# Antibody Recognition of a Halobacterial Output Domain: A Case Study

The surface covered by this antibody is a helix, the polar loop that follows it, and an adjoining strand. It belongs to a Halobacterial output domain-containing protein from Halorussus. All structures and binding effects described here are computed estimates, and only experiments could confirm them.

Target sequence: MAITTPPREPDSMPVAERHHPPAASEPLSRTVFAALAGAEGVEPTDLDFELYDYLDPEALDALYRHSSSDEGWSVTFAVRDYEVSVESNGRVAVYEIG

Starting antibody, heavy and light variable domains: VH: EVQLVESGGGLVQPGRSLRLSCAASGFTFSDYHMHWVRQVPGKGLEWVSGINSGGGLTGYVKSVKGRFTISRDNAKNSLYLQMNSLRAEDTALYYCVKDNLPDDYYGGLGSWGQGTLVTVSS VL: DIQMTQSPSTLSASVGDRVTITCRASQSNDDNLAWYQQKPGKAPKFLIYKASTLHRGTPSRFSGSGDGTEFSLTISSLQPDDFATYYCLEHYSVVGTFGQGTKVEIK

Folding the sequences together gives this model.
Amino acid sequence: MAITTPPREPDSMPVAERHHPPAASEPLSRTVFAALAGAEGVEPTDLDFELYDYLDPEALDALYRHSSSDEGWSVTFAVRDYEVSVESNGRVAVYEIG
Amino acid sequence: EVQLVESGGGLVQPGRSLRLSCAASGFTFSDYHMHWVRQVPGKGLEWVSGINSGGGLTGYVKSVKGRFTISRDNAKNSLYLQMNSLRAEDTALYYCVKDNLPDDYYGGLGSWGQGTLVTVSS
Amino acid sequence: DIQMTQSPSTLSASVGDRVTITCRASQSNDDNLAWYQQKPGKAPKFLIYKASTLHRGTPSRFSGSGDGTEFSLTISSLQPDDFATYYCLEHYSVVGTFGQGTKVEIK
């Protein structure tokens, strides 16, 4: 009899995490890209994929700039075998999805 | 004509789960972002969650993150909200809502269903 | 605490009055704001988007203005059908935030 393990919950420990500062001049998508490079264990210039193949970085940056809720929000999207979570407070977390 | 019909509401104890469904018709469902908005009777509107047309980008208000999951099935023209670990403050009328225009960030929330009532009480 | 602040919370007015409701965002959002009308027991009715663009079917006595952080909804001559609760919405992509609402009541 085979024992089937349930799927892992996506809210486990992140494999990379970055914080986008509130006064940053760089767009949020740059912080997302850096977090993905951290998850891959490489420098951003060595990352072998592009963020725009998975979502529009300018739309993500605009969403972050135009959202003013103090109650907070988060958005989640997939990049390759990762799930990326972006929170309104600037937290960017990368999780492995098996 | 756009129609959005919610279902799956009901009375449930705290800590339990419910799954809301929304059957959509009268438009090309796969072209539009969709949302769930809730309202405690006699109180204001609260945006809860959104999902883009392809399903790859989801958003949540902080109070439901980790407990609620929005999803869609474009082949069945259906929107879903899985609500886990329900609390008394989740008690509300839940609306299925369609973006006004496809791919228009300025279009607002256009069409609304009639809502399905979720009551979380001992 | 304060993100999308509507004022006033309640407004008493007479038929024929000019009524103005304001909505303030804590961050600039250009003209990305919508207005809704809701009557008891009904789903909200879409009035205005992009701060000043009337949705199809919105009476011309309704107008919207503003950009950045401060926005207004004006009813130039209040009609009996206009007694309702009004909400502003900041909505972008898969995220939205409603104001707390303004109830317009008969004086």

Residues are numbered sequentially along each chain. The target helix offers a greasy patch (Ala59, Leu60, Ala62, Leu63) ending at His66. The loop, Ser67 to Gly72, is polar and carries acidic Asp70 and Glu71. The strand runs from Trp73 to Ala78. In the starting model, heavy-chain CDR-H2 lay along the strand, while light-chain CDR-L3 covered the helix and part of the loop.

## 1. Heavy Gly56Asn and Thr58Ser

Both changes fell in CDR-H2. Heavy Gly56 only grazed target Thr76, Phe77 and Ala78; heavy Thr58 shared a backbone-to-backbone hydrogen bond with target Thr76. The double mutant came out far ahead of the start in the prediction and became the running best. The Asn56 side chain now hydrogen-bonded to the backbone of target Tyr54, and Ser58 kept its backbone bond. The new polar side chain may have helped, but the pair was not separated.

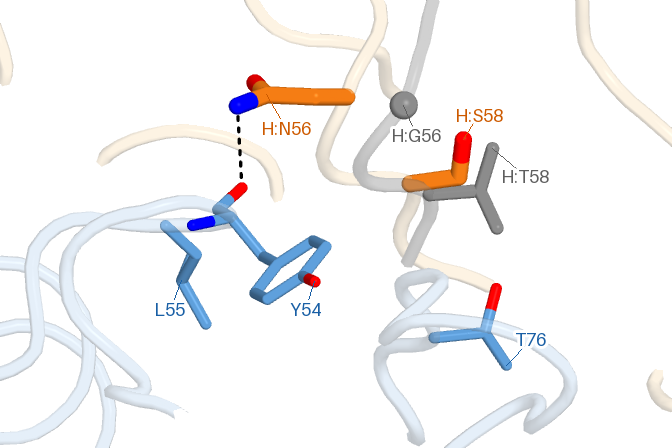
Heavy Gly56Asn and Thr58Ser near target Tyr54, Leu55 and Thr76, with old side chains gray, new ones orange and target residues blue. These views use one predicted model apiece and draw its polar contacts as dashes; some don't hold up in repeat predictions, and the text doesn't count them.

## 2. Heavy Leu57Ile

Heavy Leu57, also in CDR-H2, lay against target Leu55, Val75 and Phe77. The isoleucine mutant ranked lower, so Leu57 stayed. Ile57 touched only Leu55, and light Gln3 also lost its packing against target Asp70. Since the two side chains are equally greasy and similar in size, the difference probably lies in their shape.

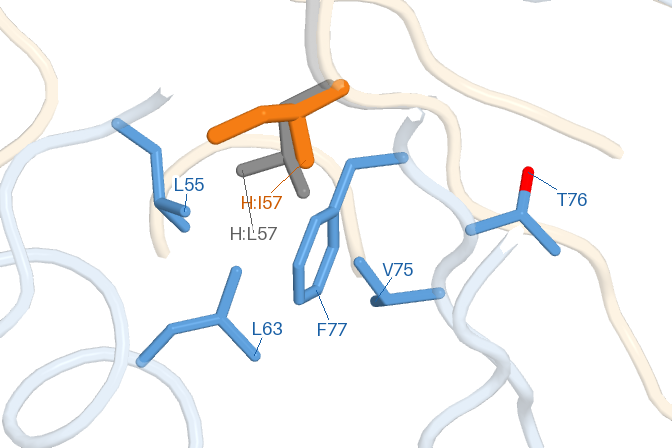
Heavy Leu57Ile near target Leu55, Leu63, Val75, Thr76 and Phe77.

## 3. Heavy Ser58Thr and Asp103Asn

This mutant put threonine back at heavy 58, where Ser58 held the backbone bond to target Thr76, and neutralized heavy Asp103 in CDR-H3, which had no lasting contact with the target. Predicted affinity was lower, and neither change was kept. Thr58 preserved the backbone bond and Asn103 still touched nothing, so the contacts do not explain the loss or say which change caused it.

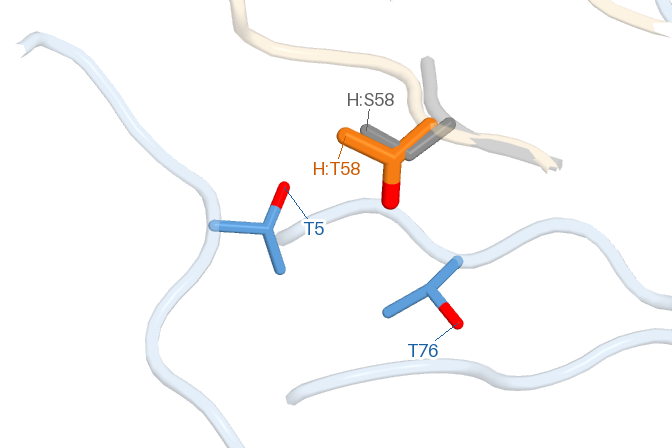
Heavy Ser58Thr near target Thr5 and Thr76.

## 4. Heavy Leu57Tyr and Tyr105Phe, Light Asp30Gln and Thr97Asn

Four changes were made together. Heavy Leu57 lay against target Leu55, Val75 and Phe77, and heavy Tyr105 brushed Ala59. Light Asp30 hydrogen-bonded to and rested on His66; light Thr97 did the same with Glu71. The mutant fell far behind in the prediction, and the running best stood. None of the four new side chains could be placed with confidence, so no cause can be singled out.

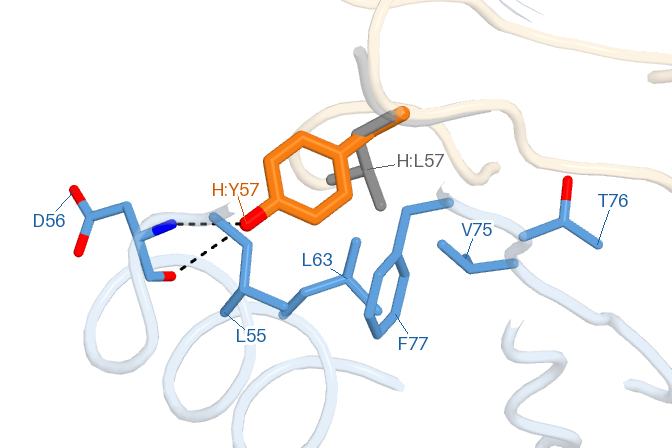
Heavy Leu57Tyr near target Leu55, Asp56, Leu63, Val75, Thr76 and Phe77.

## 5. Heavy Ser58Thr and Tyr106Asp, Light His91Gln and Ser93Leu

Heavy Ser58 again gave way to threonine. Heavy Tyr106, in CDR-H3, had only grazed target His66; in CDR-L3, light His91 had no lasting contact, and light Ser93 sat against Leu63. Together the four changes ranked higher, and all were carried forward in a new running best.

Leu93 now covered target Ala59, Leu60 and Leu63, a good match of greasy surfaces that may account for part of the gain. Thr58 kept its backbone bond, while Asp106 and Gln91 had no lasting contact. Elsewhere, heavy Asn56 gained a backbone-to-backbone bond with Ala78, and light Ser26 gained contacts with Ser68. Heavy Lys65 lost its polar contacts with Ser85 and Glu87, and heavy Leu57 its contact with Val75. The individual contributions remain unknown.

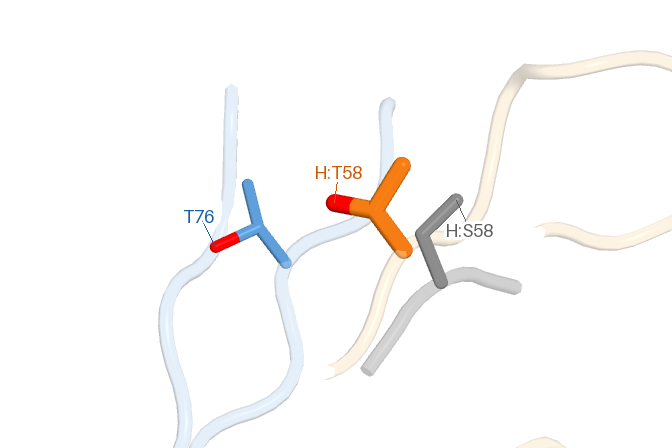
Heavy Ser58Thr near target Thr76.

## 6. Light Tyr92Ser

Light Tyr92, in CDR-L3, spread over target Ala62, Leu63, His66 and Ser67. Replacing it with serine was predicted to hurt binding badly, and the tyrosine was retained. Ser92 touched Leu63 and its side chain hydrogen-bonded to the backbone of Ala59, but the other contacts vanished. One new hydrogen bond probably could not repay the loss of a large aromatic side chain.

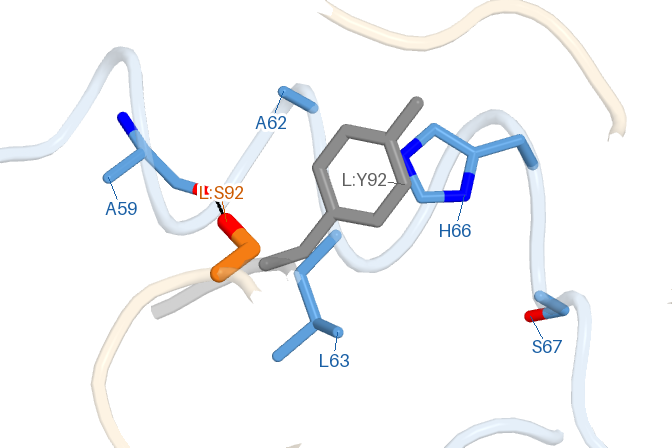
Light Tyr92Ser near target Ala59, Ala62, Leu63, His66 and Ser67.

## 7. Light Tyr92Leu

Here the same tyrosine, with its four target neighbors, was exchanged for a greasy side chain without a ring. The mutant came out behind in the prediction and was set aside. Leu92 still met Ala62, Leu63 and His66 but not Ser67. Nearby, light Glu90 lost its hydrogen bond to the backbone of Ser68, and light Gln3 its contact with Asp70; heavy Lys65 gained a hydrogen bond to Ser85. Greasiness alone seems not to replace the aromatic ring fully.

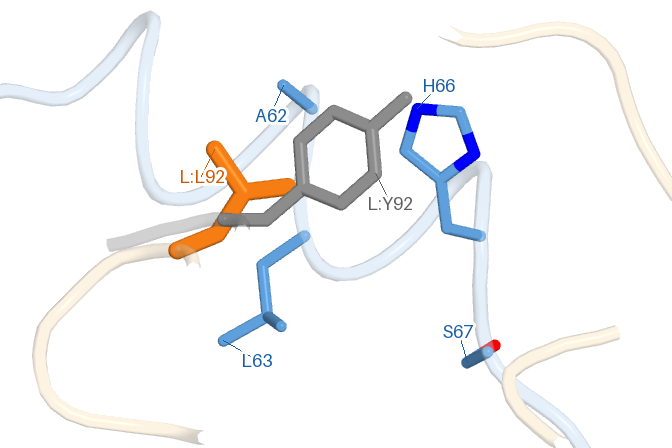
Light Tyr92Leu near target Ala62, Leu63, His66 and Ser67.

## 8. Light Val95Ala

Light Val95, in CDR-L3, rested against target Leu63 and Trp73. Trimming it to alanine gave a far lower predicted affinity, and Val95 remained. Ala95 kept Leu63 but lost Trp73, probably because it is smaller. Light Ser26 lost hydrogen bonds to Ser68 and light Gln3 its contact with Asp70, despite new contacts from light Ile2 to Ser67 and Ser68 and from light Glu90 to His66.

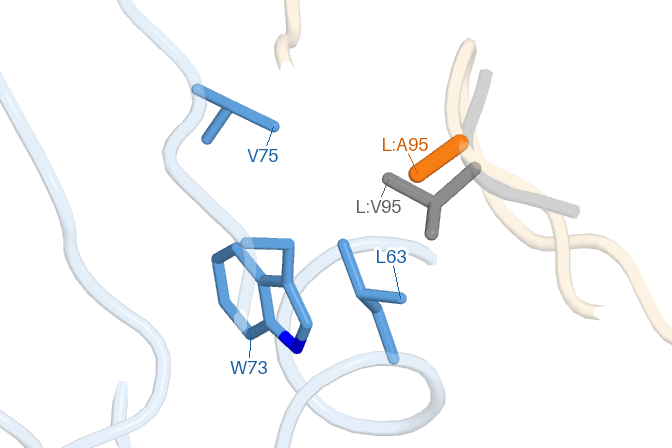
Light Val95Ala near target Leu63, Trp73 and Val75.

## 9. Light Leu93Lys

Light Leu93, which had arrived in the running best with three other changes, lay against target Ala59, Leu60 and Leu63. The lysine mutant ranked far lower, and leucine stayed. Lys93 had no reliable placement in the model. A positive charge is likely a poor match for this greasy patch.

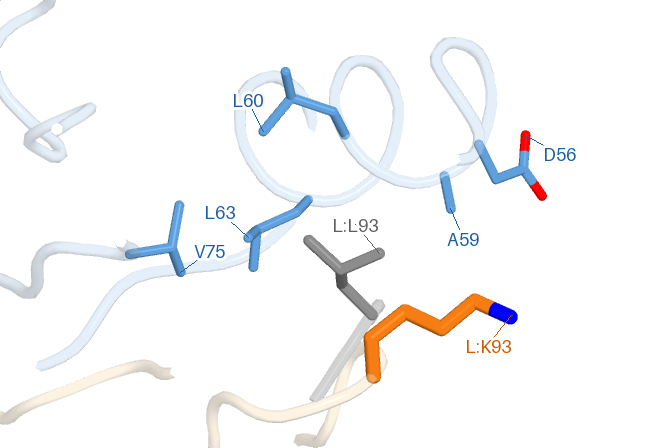
Light Leu93Lys near target Asp56, Ala59, Leu60, Leu63 and Val75.

## 10. Heavy Leu57Tyr and Light Asp30Tyr

In the running best, heavy Leu57 rested on target Phe77, and light Asp30, in CDR-L1, had no lasting contact. Changing both to tyrosine is expected to hurt binding severely; the pair was not adopted. Tyr57 actually touched both Leu55 and Phe77, while Tyr30 made no lasting contact. Heavy Lys65 gained a hydrogen bond to Ser85, and light Ser26 lost its packing against Ser68. These modest shifts do not explain so large a drop.

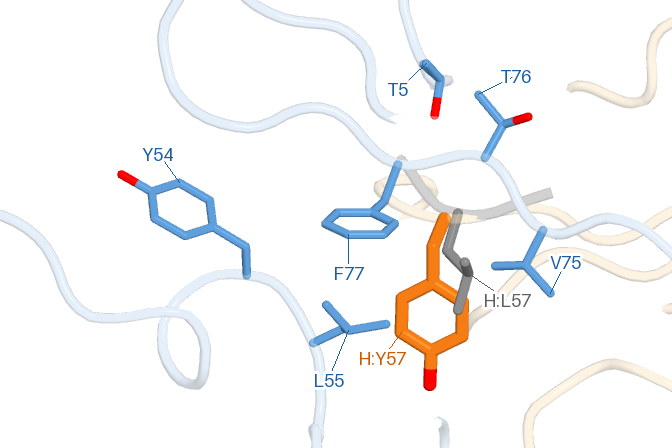
Heavy Leu57Tyr near target Thr5, Tyr54, Leu55, Val75, Thr76 and Phe77.

## 11. Heavy Thr58Gln and Light Glu90His

Heavy Thr58 held its backbone bond to target Thr76. Light Glu90, in CDR-L3, packed against Ser68 and hydrogen-bonded to both its side chain and backbone. This mutant came out behind, leaving the running best intact. Gln58 kept the backbone bond and added a hydrogen bond to Thr76, whereas His90 had no lasting contact. Losing the glutamate's polar contacts may have outweighed that gain, though the two changes were not tested apart.

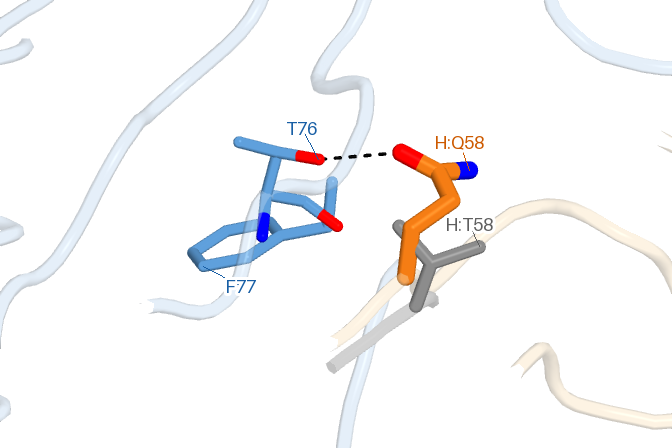
Heavy Thr58Gln near target Thr76 and Phe77.

## 12. Heavy Thr58His and Light Tyr92Gln

Again heavy Thr58 contributed its backbone bond to target Thr76, and light Tyr92 covered Ala62, Leu63, His66 and Ser67. With both replaced, predicted affinity was lower, and neither change was kept. His58 retained the backbone bond and reached Thr5; Gln92 held only Ala62 and Leu63. The loss of the aromatic ring at light 92 may have contributed, but the pairing leaves that open.

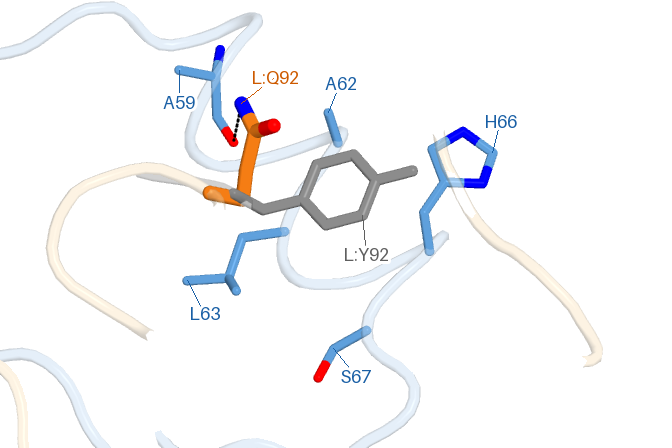
Light Tyr92Gln near target Ala59, Ala62, Leu63, His66 and Ser67.

## 13. Heavy Asp99Gly

Heavy Asp99, in CDR-H3, had no lasting contact with the target. Its change to glycine, made alone, came out ahead in the prediction and entered the running best. Gly99 had no lasting contact either. The change removes a negative charge and a side chain, but the contacts do not show why that should help.

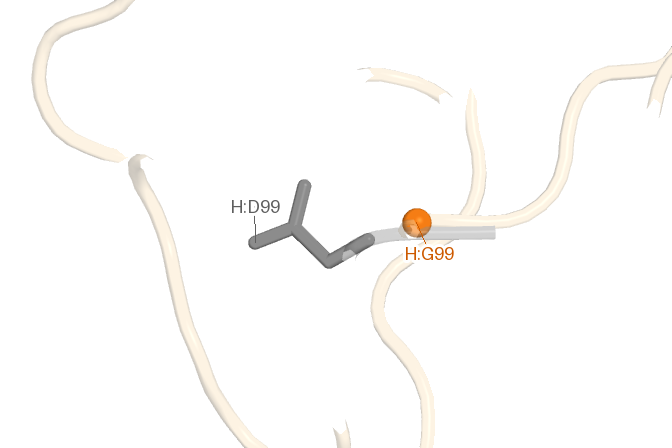
Heavy Asp99Gly, with no target residue close enough to be drawn.

## 14. Heavy Gly55Asn and Thr58Ser

Heavy Gly55, in CDR-H2, grazed target Thr4, and heavy Thr58 kept its usual backbone bond to Thr76. The double mutant ranked level with the running best, which was left unchanged. Asn55 had no lasting contact, and Ser58 preserved the backbone bond. Light Asp1 no longer sat close to the like-charged Asp70, yet that brought no visible benefit.

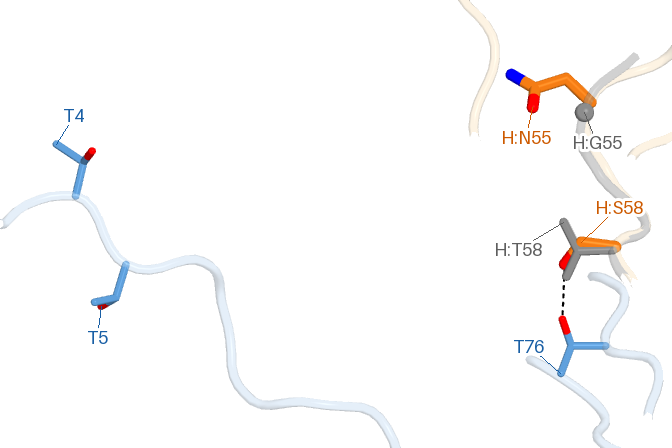
Heavy Gly55Asn and Thr58Ser near target Thr4, Thr5 and Thr76.

## 15. Light Tyr92Ala

Light Tyr92 still covered target Ala62, Leu63, His66 and Ser67. Cutting it back to alanine is expected to hurt, and the tyrosine stayed. Ala92 reached only Leu63 and His66, as its small size would suggest. Light Glu90 also lost its hydrogen bonds to Ser68, while new heavy-chain contacts to Ala59, Glu71 and Val75 did not make up the difference.

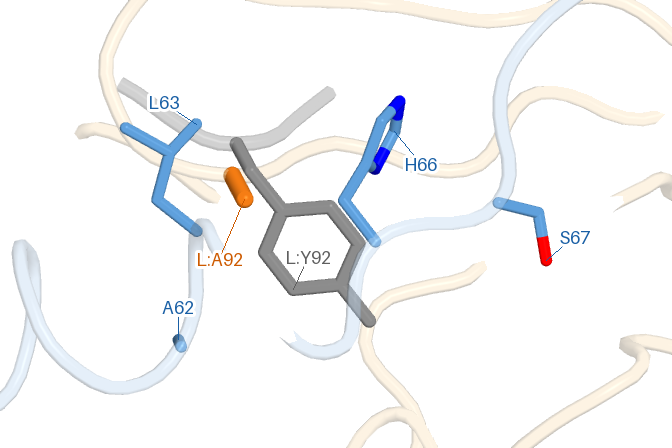
Light Tyr92Ala near target Ala62, Leu63, His66 and Ser67.

## 16. Light Tyr92Phe

This change removed only the hydroxyl from light Tyr92, leaving the ring that met target Ala62, Leu63, His66 and Ser67. The prediction showed essentially no difference, and the running best kept its tyrosine. Phe92 touched the same four residues, suggesting that the ring matters more than the hydroxyl.

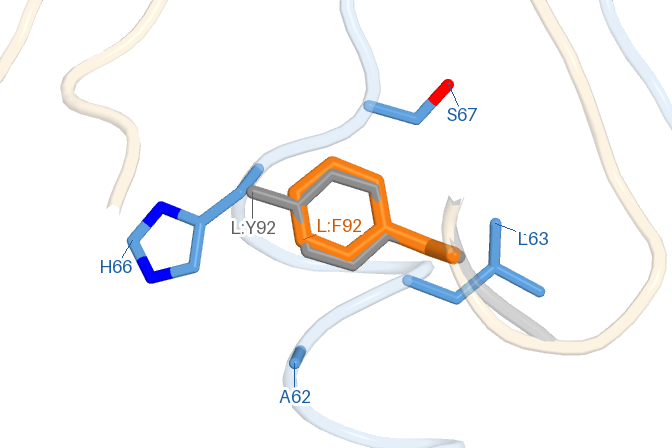
Light Tyr92Phe near target Ala62, Leu63, His66 and Ser67.

## The Final Design and What This Target Wants

The overall best was the mutant from the thirteenth trial, predicted to bind far better than the start. It carries heavy Gly56Asn, Asp99Gly and Tyr106Asp, with light His91Gln and Ser93Leu.

Final design, heavy and light variable domains: VH: EVQLVESGGGLVQPGRSLRLSCAASGFTFSDYHMHWVRQVPGKGLEWVSGINSGGNLTGYVKSVKGRFTISRDNAKNSLYLQMNSLRAEDTALYYCVKGNLPDDYDGGLGSWGQGTLVTVSS VL: DIQMTQSPSTLSASVGDRVTITCRASQSNDDNLAWYQQKPGKAPKFLIYKASTLHRGTPSRFSGSGDGTEFSLTISSLQPDDFATYYCLEQYLVVGTFGQGTKVEIK

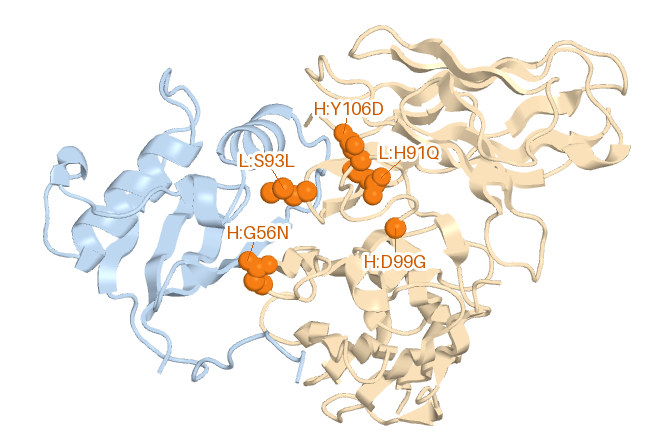
The whole final complex, with the target pale blue, the antibody pale orange and side chains that differ from the start as orange spheres.

For the helix, the predictions favor an aromatic side chain at light 92: tyrosine and phenylalanine ranked alike, while leucine, alanine and especially serine fell behind. Light 95 wants valine's bulk rather than alanine's. At light 93, leucine suits the greasy patch and lysine should be avoided, although leucine's own benefit over serine was never isolated.

Along the strand, heavy 57 favors leucine. Isoleucine alone ranked lower, and tyrosine appeared only in combinations that did much worse. Heavy 58 supplies a backbone bond that survived every confidently modelled substitution; serine and threonine both look acceptable, while glutamine and histidine remain unresolved because each was paired with another change. Asparagine at heavy 56 is promising, but it too arrived with a partner.

Beside the loop, glutamate at light 90 is worth keeping for its polar contacts with Ser68, though its replacement was tested only in a pair. Finally, glycine at heavy 99 was favored without touching the target, a reminder that contacts alone do not account for every predicted gain.